Client: The target is a Fis family regulatory protein from Acinetobacter.

Target sequence: MVTATQKNVLNIDVEKVVEILRDNKGKAYNALLVEFEKVMLEETLVMTRGNQTRAAEVLGLNRGTLRKKISYLSSYRATIKAQEQIHEQ

Starting minibinder: MLEFNIGGKRISLEALQRKAAALREESKGDSPDETYEKAYSYARKQGEEDEIAAAIAFQLILLIRFQEES

Predicted complex (target, then binder):
């Protein structure tokens, strides 16, 4: 749904967004929020070369909120990696 | 500078943040659906097609929610 195909450009798949709005009535909303947060955090950290203070400024977040969101992203990636290892056996 | 490409329309994060802040102020006390309708109506009044306007409105809602979580 949201991809970073060029430096500092996030592409929004309009057809996918409209489909989700029609079909899910908000049940998919949390999944979309998580994906949106992941892309926003990753691209902003790339942009600021890992400078979390600058990343928080760009995103309009206080630093504690940014750190909390980064922690959630790290937890999510560890969970996905563990699931992949189970499957790859 | 971070930019969004929404159906070929380029919008900067700063522009979306400014609109999101104004929308949040204008929609205090509104339900999420009412906030969405305001955002959608604004985009349509600016000449955006239905699908583009819907996507812009949705991204504004996501941006508001992204900034509200602690």
């Amino acid at each position: 749904m949201v991809t970073a195909t060029q430096k500092n450009v996030l592409n929004i798949d309009v057809e996918k967004v409209v489909e989700i709005l029609r079909d899910n009535k908000g049940k998919a909303y949390n999944a979309l929020l998580v994906e949106f947060e992941k892309v926003m955090l990753e691209e902003t950290l790339v942009m600021t070369r890992g400078n979390q203070t600058r990343a928080a400024e760009v995103l309009g977040l206080n630093r504690g909120t940014l750190r909390k969101k980064i922690s959630y992203l790290s937890s999510y990636r560890a969970t996905i990696k563990a699931q992949e290892q189970i499957h790859e056996q | 500078m971070l930019e969004f490409n929404i159906g070929g329309k380029r919008i900067s994060l700063e522009a979306l943040q400014r609109k999101a802040a104004a929308l949040r102020e204008e929609s205090k006390g509104d339900s999420p659906d009412e906030t969405y309708e305001k955002a959608y109506s604004y985009a349509r009044k600016q000449g955006e097609e239905d699908e583009i306007a819907a996507a812009i409105a949705f991204q504004l809602i996501l941006l508001i929610r992204f900034q509200e979580e602690s």

Consultant: Every structure and binding outcome here is a computer prediction rather than a measurement.

Client: Does p.Leu63Tyr weaken or strengthen the binder's association with the target?

Consultant: It is predicted to do neither, so the starting sequence remains the working design. In the binder's third helix, either side chain rests against target Phe36. Tyrosine adds a hydrogen bond to the backbone of target Leu59, but binder Gln67 shifts its own bond from there to target Gly60, which may leave little net gain.

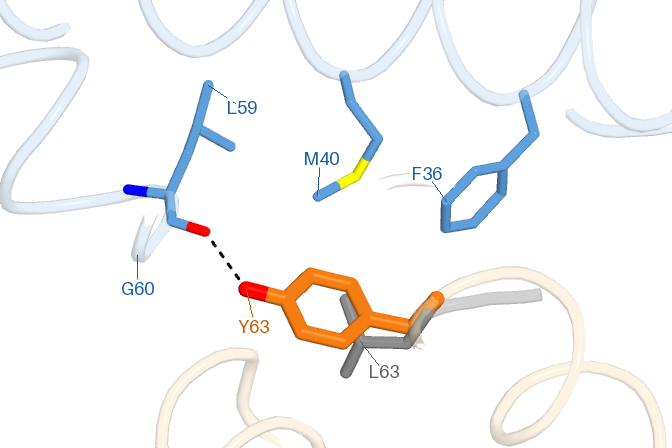
Binder p.Leu63Tyr, with the old side chain gray, the new one orange, and target Phe36, Met40, Leu59 and Gly60 blue. The close-ups each come from a single predicted structure, whose polar contacts are dashed; some don't hold up in repeat predictions, and the text doesn't count them.

Client: Does the p.Ser70Glu variant outperform the working design?

Consultant: No, they are predicted to perform alike, and serine stays. This last binder residue only grazes target Thr65 and Lys68, and glutamate merely brushes Lys68 without forming a salt bridge.

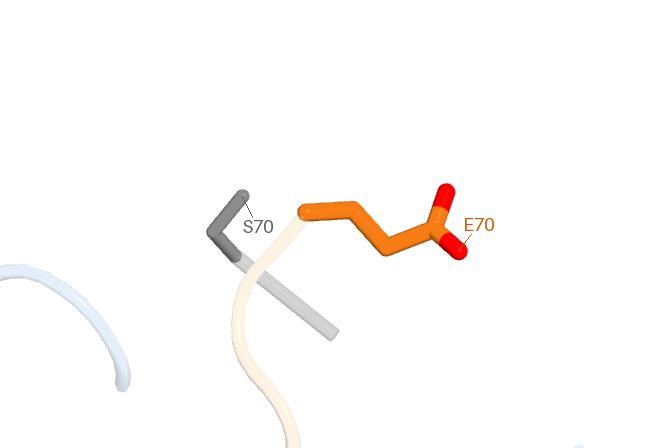
Binder p.Ser70Glu, with the old binder laid onto the new pose.

Client: Does the variant with p.Phe4Asp and p.Glu69Leu lose affinity?

Consultant: Yes, predicted affinity falls sharply, and no reliable bound arrangement emerges. Phe4, in the binder's first strand, lay against target Leu10, Ile12, Phe36 and Met40, while Glu69 in its tail formed a salt bridge with target Lys69. Putting a charge into that oily patch or removing the bridge could each contribute.

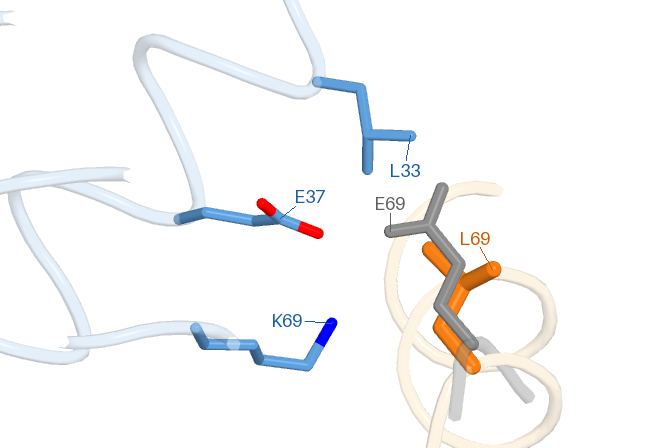
Binder p.Glu69Leu, overlaid on the earlier pose, with target Leu33, Glu37 and Lys69.

Client: Do p.Ala55Leu, p.Ile61Tyr, p.Leu63Phe and p.Gln67Met together reduce binding?

Consultant: Yes, predicted binding drops greatly, and the binder cannot be placed with confidence. Along its third helix, Ala55 touched target Val14, Ile61 grazed target Tyr29, Leu63 met target Phe36, and Gln67 hydrogen-bonded to the backbone of target Leu59. Crowding and the loss of that bond are plausible causes, but no mutation can be singled out.

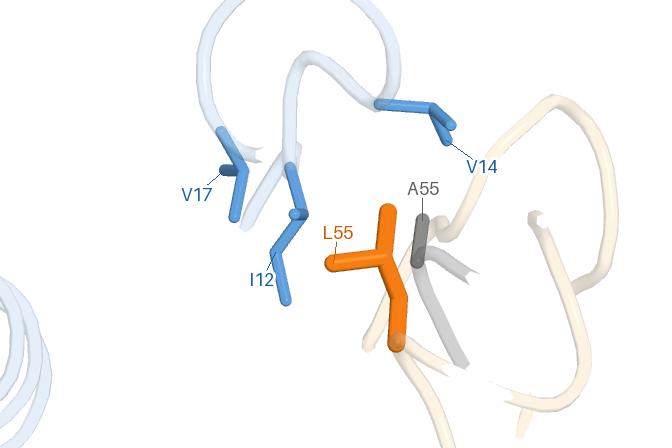
Binder p.Ala55Leu with target Ile12, Val14 and Val17.

Client: Do p.Phe66Arg and p.Glu69Ser weaken or strengthen the association?

Consultant: They weaken it severely in the prediction, leaving no dependable pose. Binder Phe66, in the third helix, nestled among target Phe36, Glu37, Met40, Leu59, Leu61 and Lys69. Arginine probably suits that largely hydrophobic pocket poorly, though serine also gives up the salt bridge to target Lys69.

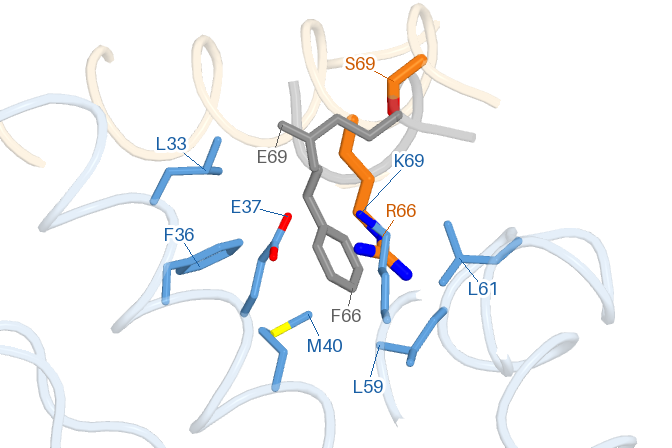
Binder p.Phe66Arg and p.Glu69Ser, overlaid on the earlier pose, with target Phe36, Glu37, Met40, Leu59 and Lys69.

Client: Does the variant with p.Glu3Gln, p.Ile52Lys, p.Phe58Tyr and p.Phe66Tyr outperform the working design?

Consultant: No, it is predicted to underperform badly, with its placement uncertain. Binder Glu3 paired with target Asn8 and Leu10 through backbone bonds, which glutamine could also make, and binder Ile52 hardly reached target Val14. Binder Phe58 sat against target Val17, Leu21, Tyr29 and Leu32. Burying a hydroxyl there or in the pocket around binder Phe66 may be costly, but neither is tested alone.

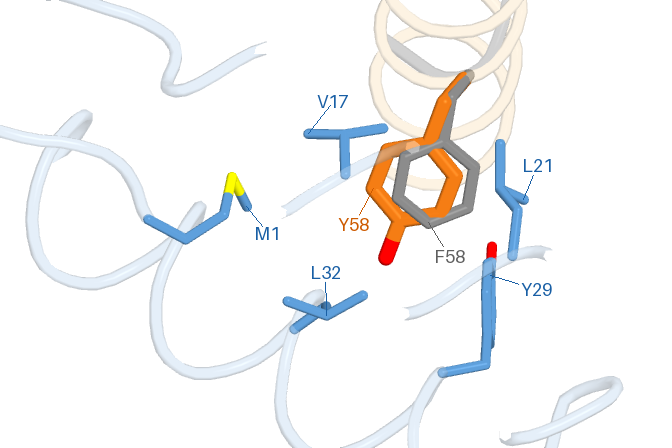
Binder p.Phe58Tyr, overlaid on the earlier pose, with target Val17, Leu21, Tyr29 and Leu32.

Client: Does the p.Leu62Tyr variant lose affinity?

Consultant: Yes, predicted affinity is lost, and no trustworthy pose remains. Leu62, in the binder's third helix, fitted against target Tyr29, Leu33 and Phe36. A longer, rigid ring may not fit that space.

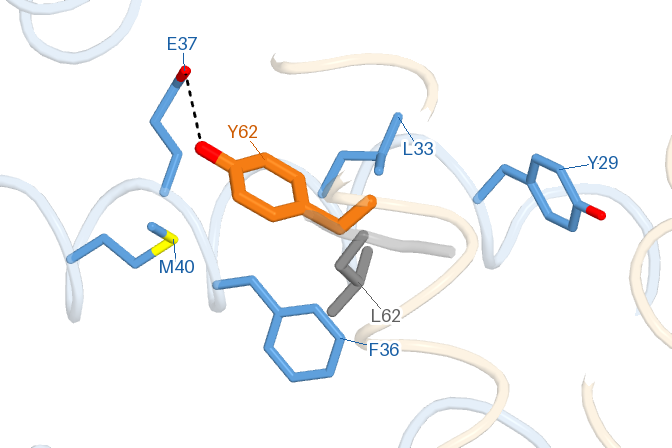
Binder p.Leu62Tyr with target Tyr29, Leu33, Phe36, Glu37 and Met40.

Client: Do p.Pro32Leu and p.Phe58Met reduce binding?

Consultant: No, they increase predicted binding, and both enter the working design. Position 32, in the binder's second helix, has no steady target contact before or after. Binder Met58 keeps target Val17 and Leu21 but lets go of target Tyr29 and Leu32, while binder Phe66 gains target Leu41. Flexible methionine might let the helix settle better, but the contacts do not show which mutation helps.

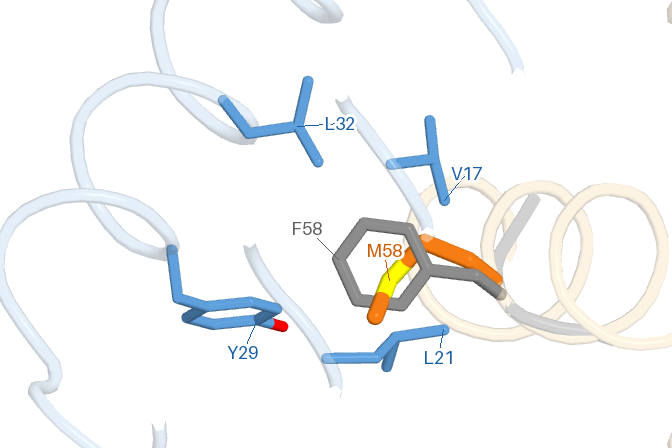
Binder p.Phe58Met with target Val17, Leu21, Tyr29 and Leu32.

Client: Do p.Leu63Tyr and p.Ser70Asn weaken or strengthen the association?

Consultant: They greatly weaken the modelled association, leaving the bound arrangement unresolved. Binder Leu63 touched target Phe36, and binder Ser70 only skimmed target Thr65, Lys68 and Lys69. Those contacts do not explain the drop, especially as tyrosine alone was tolerated in the starting design.

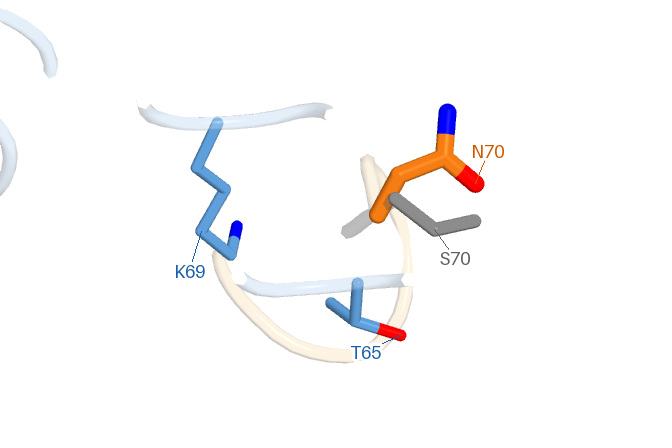
Binder p.Ser70Asn, overlaid on the earlier pose, with target Thr65 and Lys69.

Client: Does the p.Phe66Asn variant outperform the working design?

Consultant: No, it is predicted to fall far short, with no reliable pose. Small, polar asparagine probably cannot replace the ring's packing against target Phe36, Met40, Leu41, Leu59 and Leu61. As the only mutation, it shows that binder Phe66 matters in its own right.

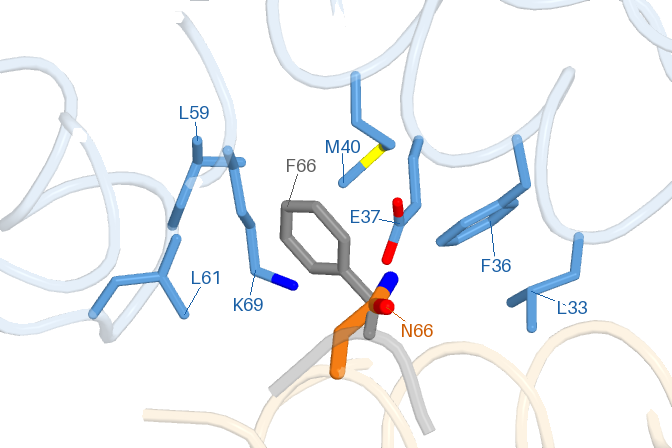
Binder p.Phe66Asn, overlaid on the earlier pose, with target Phe36, Met40, Leu59 and Leu61.

Client: Does the p.Leu62Trp variant lose affinity?

Consultant: Yes, the predicted loss is large. Tryptophan keeps target Leu33 and Phe36 but trades target Tyr29 and Leu32 for Glu37 and Met40. Although the binder's second helix gains contact with target Tyr29, binder Gln17 loses its hydrogen bond to target Leu59, and binder Met58 leaves target Val17. As with tyrosine here, a bulky ring seems to disturb the fit.

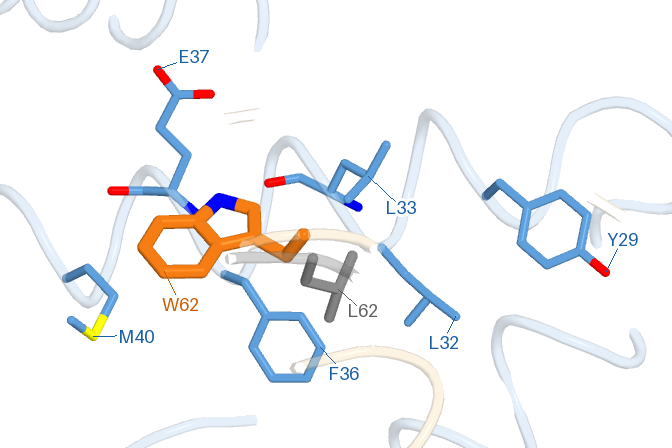
Binder p.Leu62Trp with target Tyr29, Leu32, Leu33, Phe36, Glu37 and Met40.

Client: Does p.Asn5Val reduce binding?

Consultant: No, predicted binding holds, but without a gain the mutation is not kept. In the binder's first strand, valine loses the hydrogen bond to target Asn11 while still touching it. The backbone bonds to target Leu10 and Ile12 survive, suggesting that strand pairing matters more than that side-chain bond.

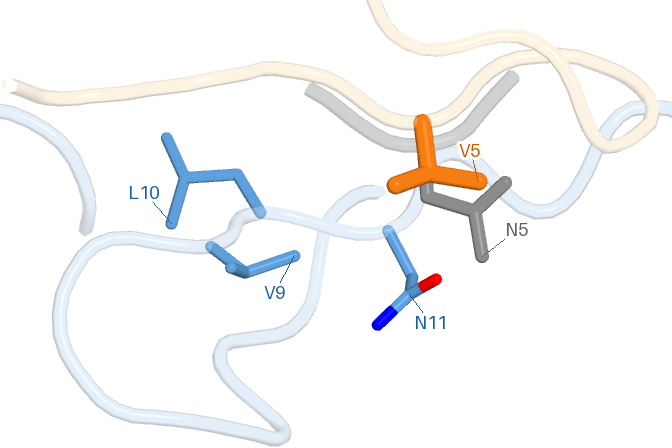
Binder p.Asn5Val with target Val9, Leu10 and Asn11.

Client: Does p.Ala55Thr weaken or strengthen the association?

Consultant: It strengthens the predicted association and joins the working design. From the binder's third helix, alanine reached only target Val14, whereas threonine also reaches target Ile12. A little extra bulk appears to fill spare room, even though binder Leu62 loses touch with target Tyr29, and binder Phe66 with target Leu41.

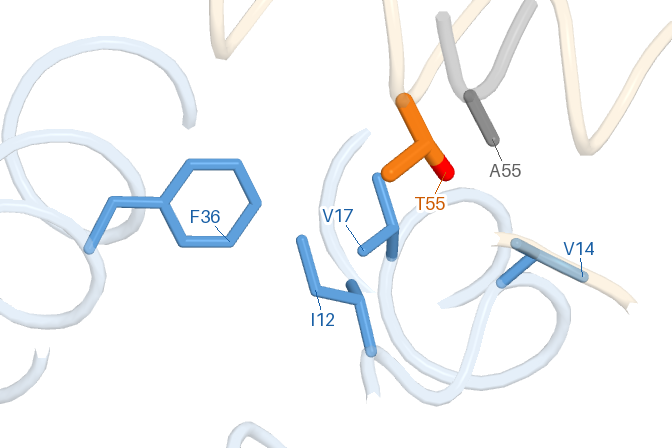
Binder p.Ala55Thr with target Ile12, Val14, Val17 and Phe36.

Client: Does the variant with p.Phe4Ile, p.Asp33Trp, p.Met58Leu and p.Gln59Tyr outperform the working design?

Consultant: No, it is predicted to do far worse and has no convincing pose. Asp33, in the binder's second helix, hydrogen-bonded to target Tyr29. Binder Phe4 touched target Leu10 and Met40, Met58 lay in the target patch around Leu21 and Tyr29, and Gln59 met target Ile12 and Phe36. Reshaping all these sites may spoil the fit, with each mutation's share unknown.

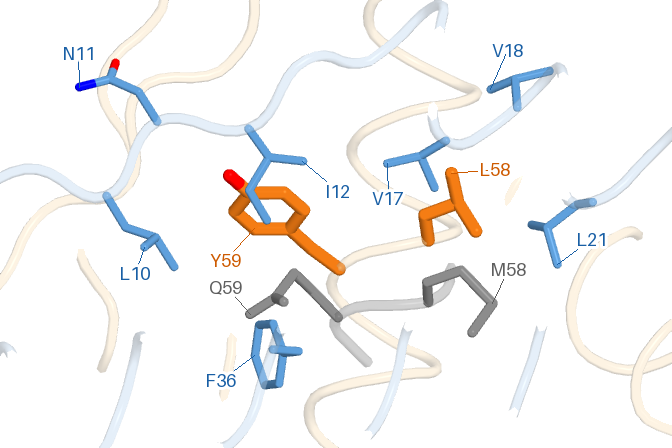
Binder p.Met58Leu and p.Gln59Tyr with target Ile12, Val17, Leu21 and Phe36.

Client: Does the variant with p.Leu2Met, p.Arg65Lys, p.Glu69Asp and p.Ser70Asn lose affinity?

Consultant: No, it gains predicted affinity, and all four are carried forward. Near the binder's start, Met2 keeps target Leu10 and swaps target Asn8 and Met47 for Glu43 and Thr44. In its third helix, Lys65 touches target Tyr29 as well as Leu33. In its tail, Asp69 loses the salt bridge to target Lys69, but Asn70 replaces serine's glancing contacts with hydrogen bonds to target Gly60, Asn62 and Thr65. These bonds may help, yet asparagine also appeared in the poor variant with p.Leu63Tyr, so it cannot take the credit alone.

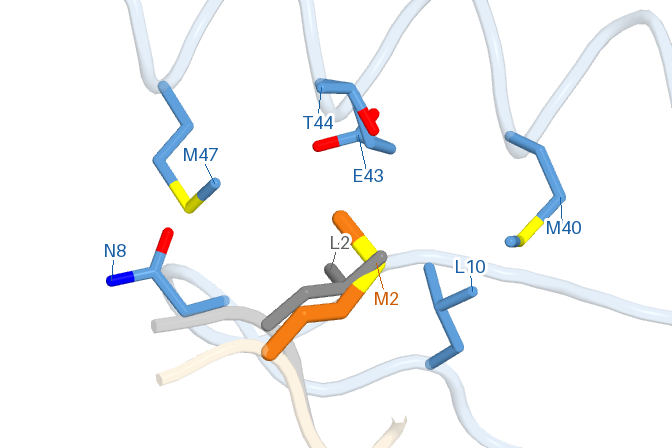
Binder p.Leu2Met with target Asn8, Leu10, Glu43, Thr44 and Met47.

Client: Do p.Leu63Tyr and p.Phe66Met reduce binding?

Consultant: Yes, computed binding falls steeply. Binder Tyr63 keeps target Phe36 and again bonds to the backbone of target Leu59, but binder Gln17 loses its bond there. Binder Met66 misses target Met40, Leu59 and Leu61, which the ring reached. An underfilled pocket is a plausible cause, although tyrosine may contribute.

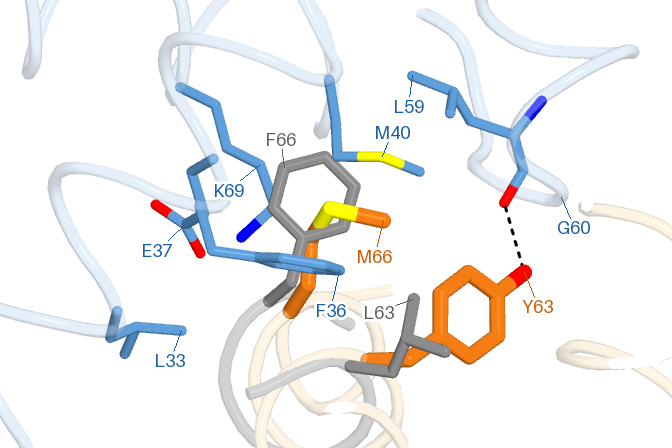
Binder p.Phe66Met and p.Leu63Tyr with target Phe36, Glu37, Met40, Leu59 and Lys69.

Client: Do p.Met2His, p.Thr55Asp, p.Phe66Asn and p.Gln67Trp weaken or strengthen the association?

Consultant: They are predicted to weaken it greatly, with no secure placement. Replacing binder Phe66 with asparagine was already damaging alone. In addition, aspartate brings charge toward target Ile12, Val14 and Val17, tryptophan removes the amide that bonded to target Leu59, and histidine may disturb packing at target Leu10, Glu43 and Thr44.

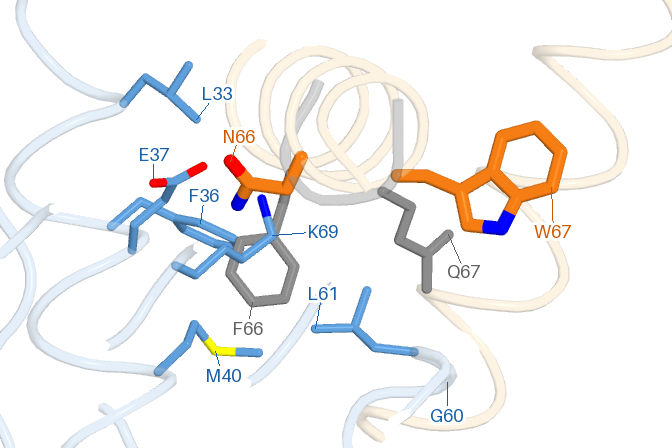
Binder p.Phe66Asn and p.Gln67Trp, overlaid on the earlier pose, with target Phe36, Met40, Gly60 and Leu61.

Client: Which design comes out best overall?

Consultant: The one carrying p.Leu2Met, p.Pro32Leu, p.Ala55Thr, p.Phe58Met, p.Arg65Lys, p.Glu69Asp and p.Ser70Asn. It is predicted to bind far better than the start, with a confidently modelled interface in which binder Leu32 now touches target Tyr29.

Final sequence: MMEFNIGGKRISLEALQRKAAALREESKGDSLDETYEKAYSYARKQGEEDEIAATIAMQLILLIKFQEDN

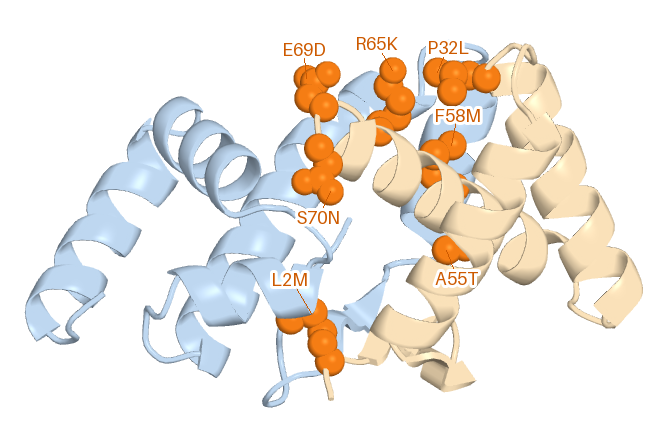
The whole final complex, with the target pale blue, the binder pale orange and side chains that differ from the start as orange spheres.

Client: What does this target want from a binder?

Consultant: The predictions favor a closely fitted hydrophobic face on the binder's third helix. The clearest preferences are phenylalanine at 66, in the pocket lined by target Phe36, Met40, Leu59 and Leu61, and leucine at 62, against target Tyr29, Leu33 and Phe36. Compact threonine suits binder position 55, beside target Ile12 and Val14. Methionine at 58 fits near target Val17 and Leu21, though its support comes from a paired change.

They also favor a binder strand whose backbone at positions 3 and 5 pairs with target Asn8, Leu10 and Ile12, with binder Phe4 covering the neighboring hydrophobic patch. Amides at binder positions 17, 67 and 70 supply hydrogen bonds to the target backbone between Val58 and Asn62, although their separate contributions are unproven. The salt bridge to target Lys69 and the side-chain bond to target Asn11 appear dispensable.

The predictions argue against large aromatic rings at binder position 62 and a small polar residue at 66. More tentatively, since the evidence comes from combined mutations, they discourage arginine, tyrosine or methionine at 66 and negative charge at 4 or 55.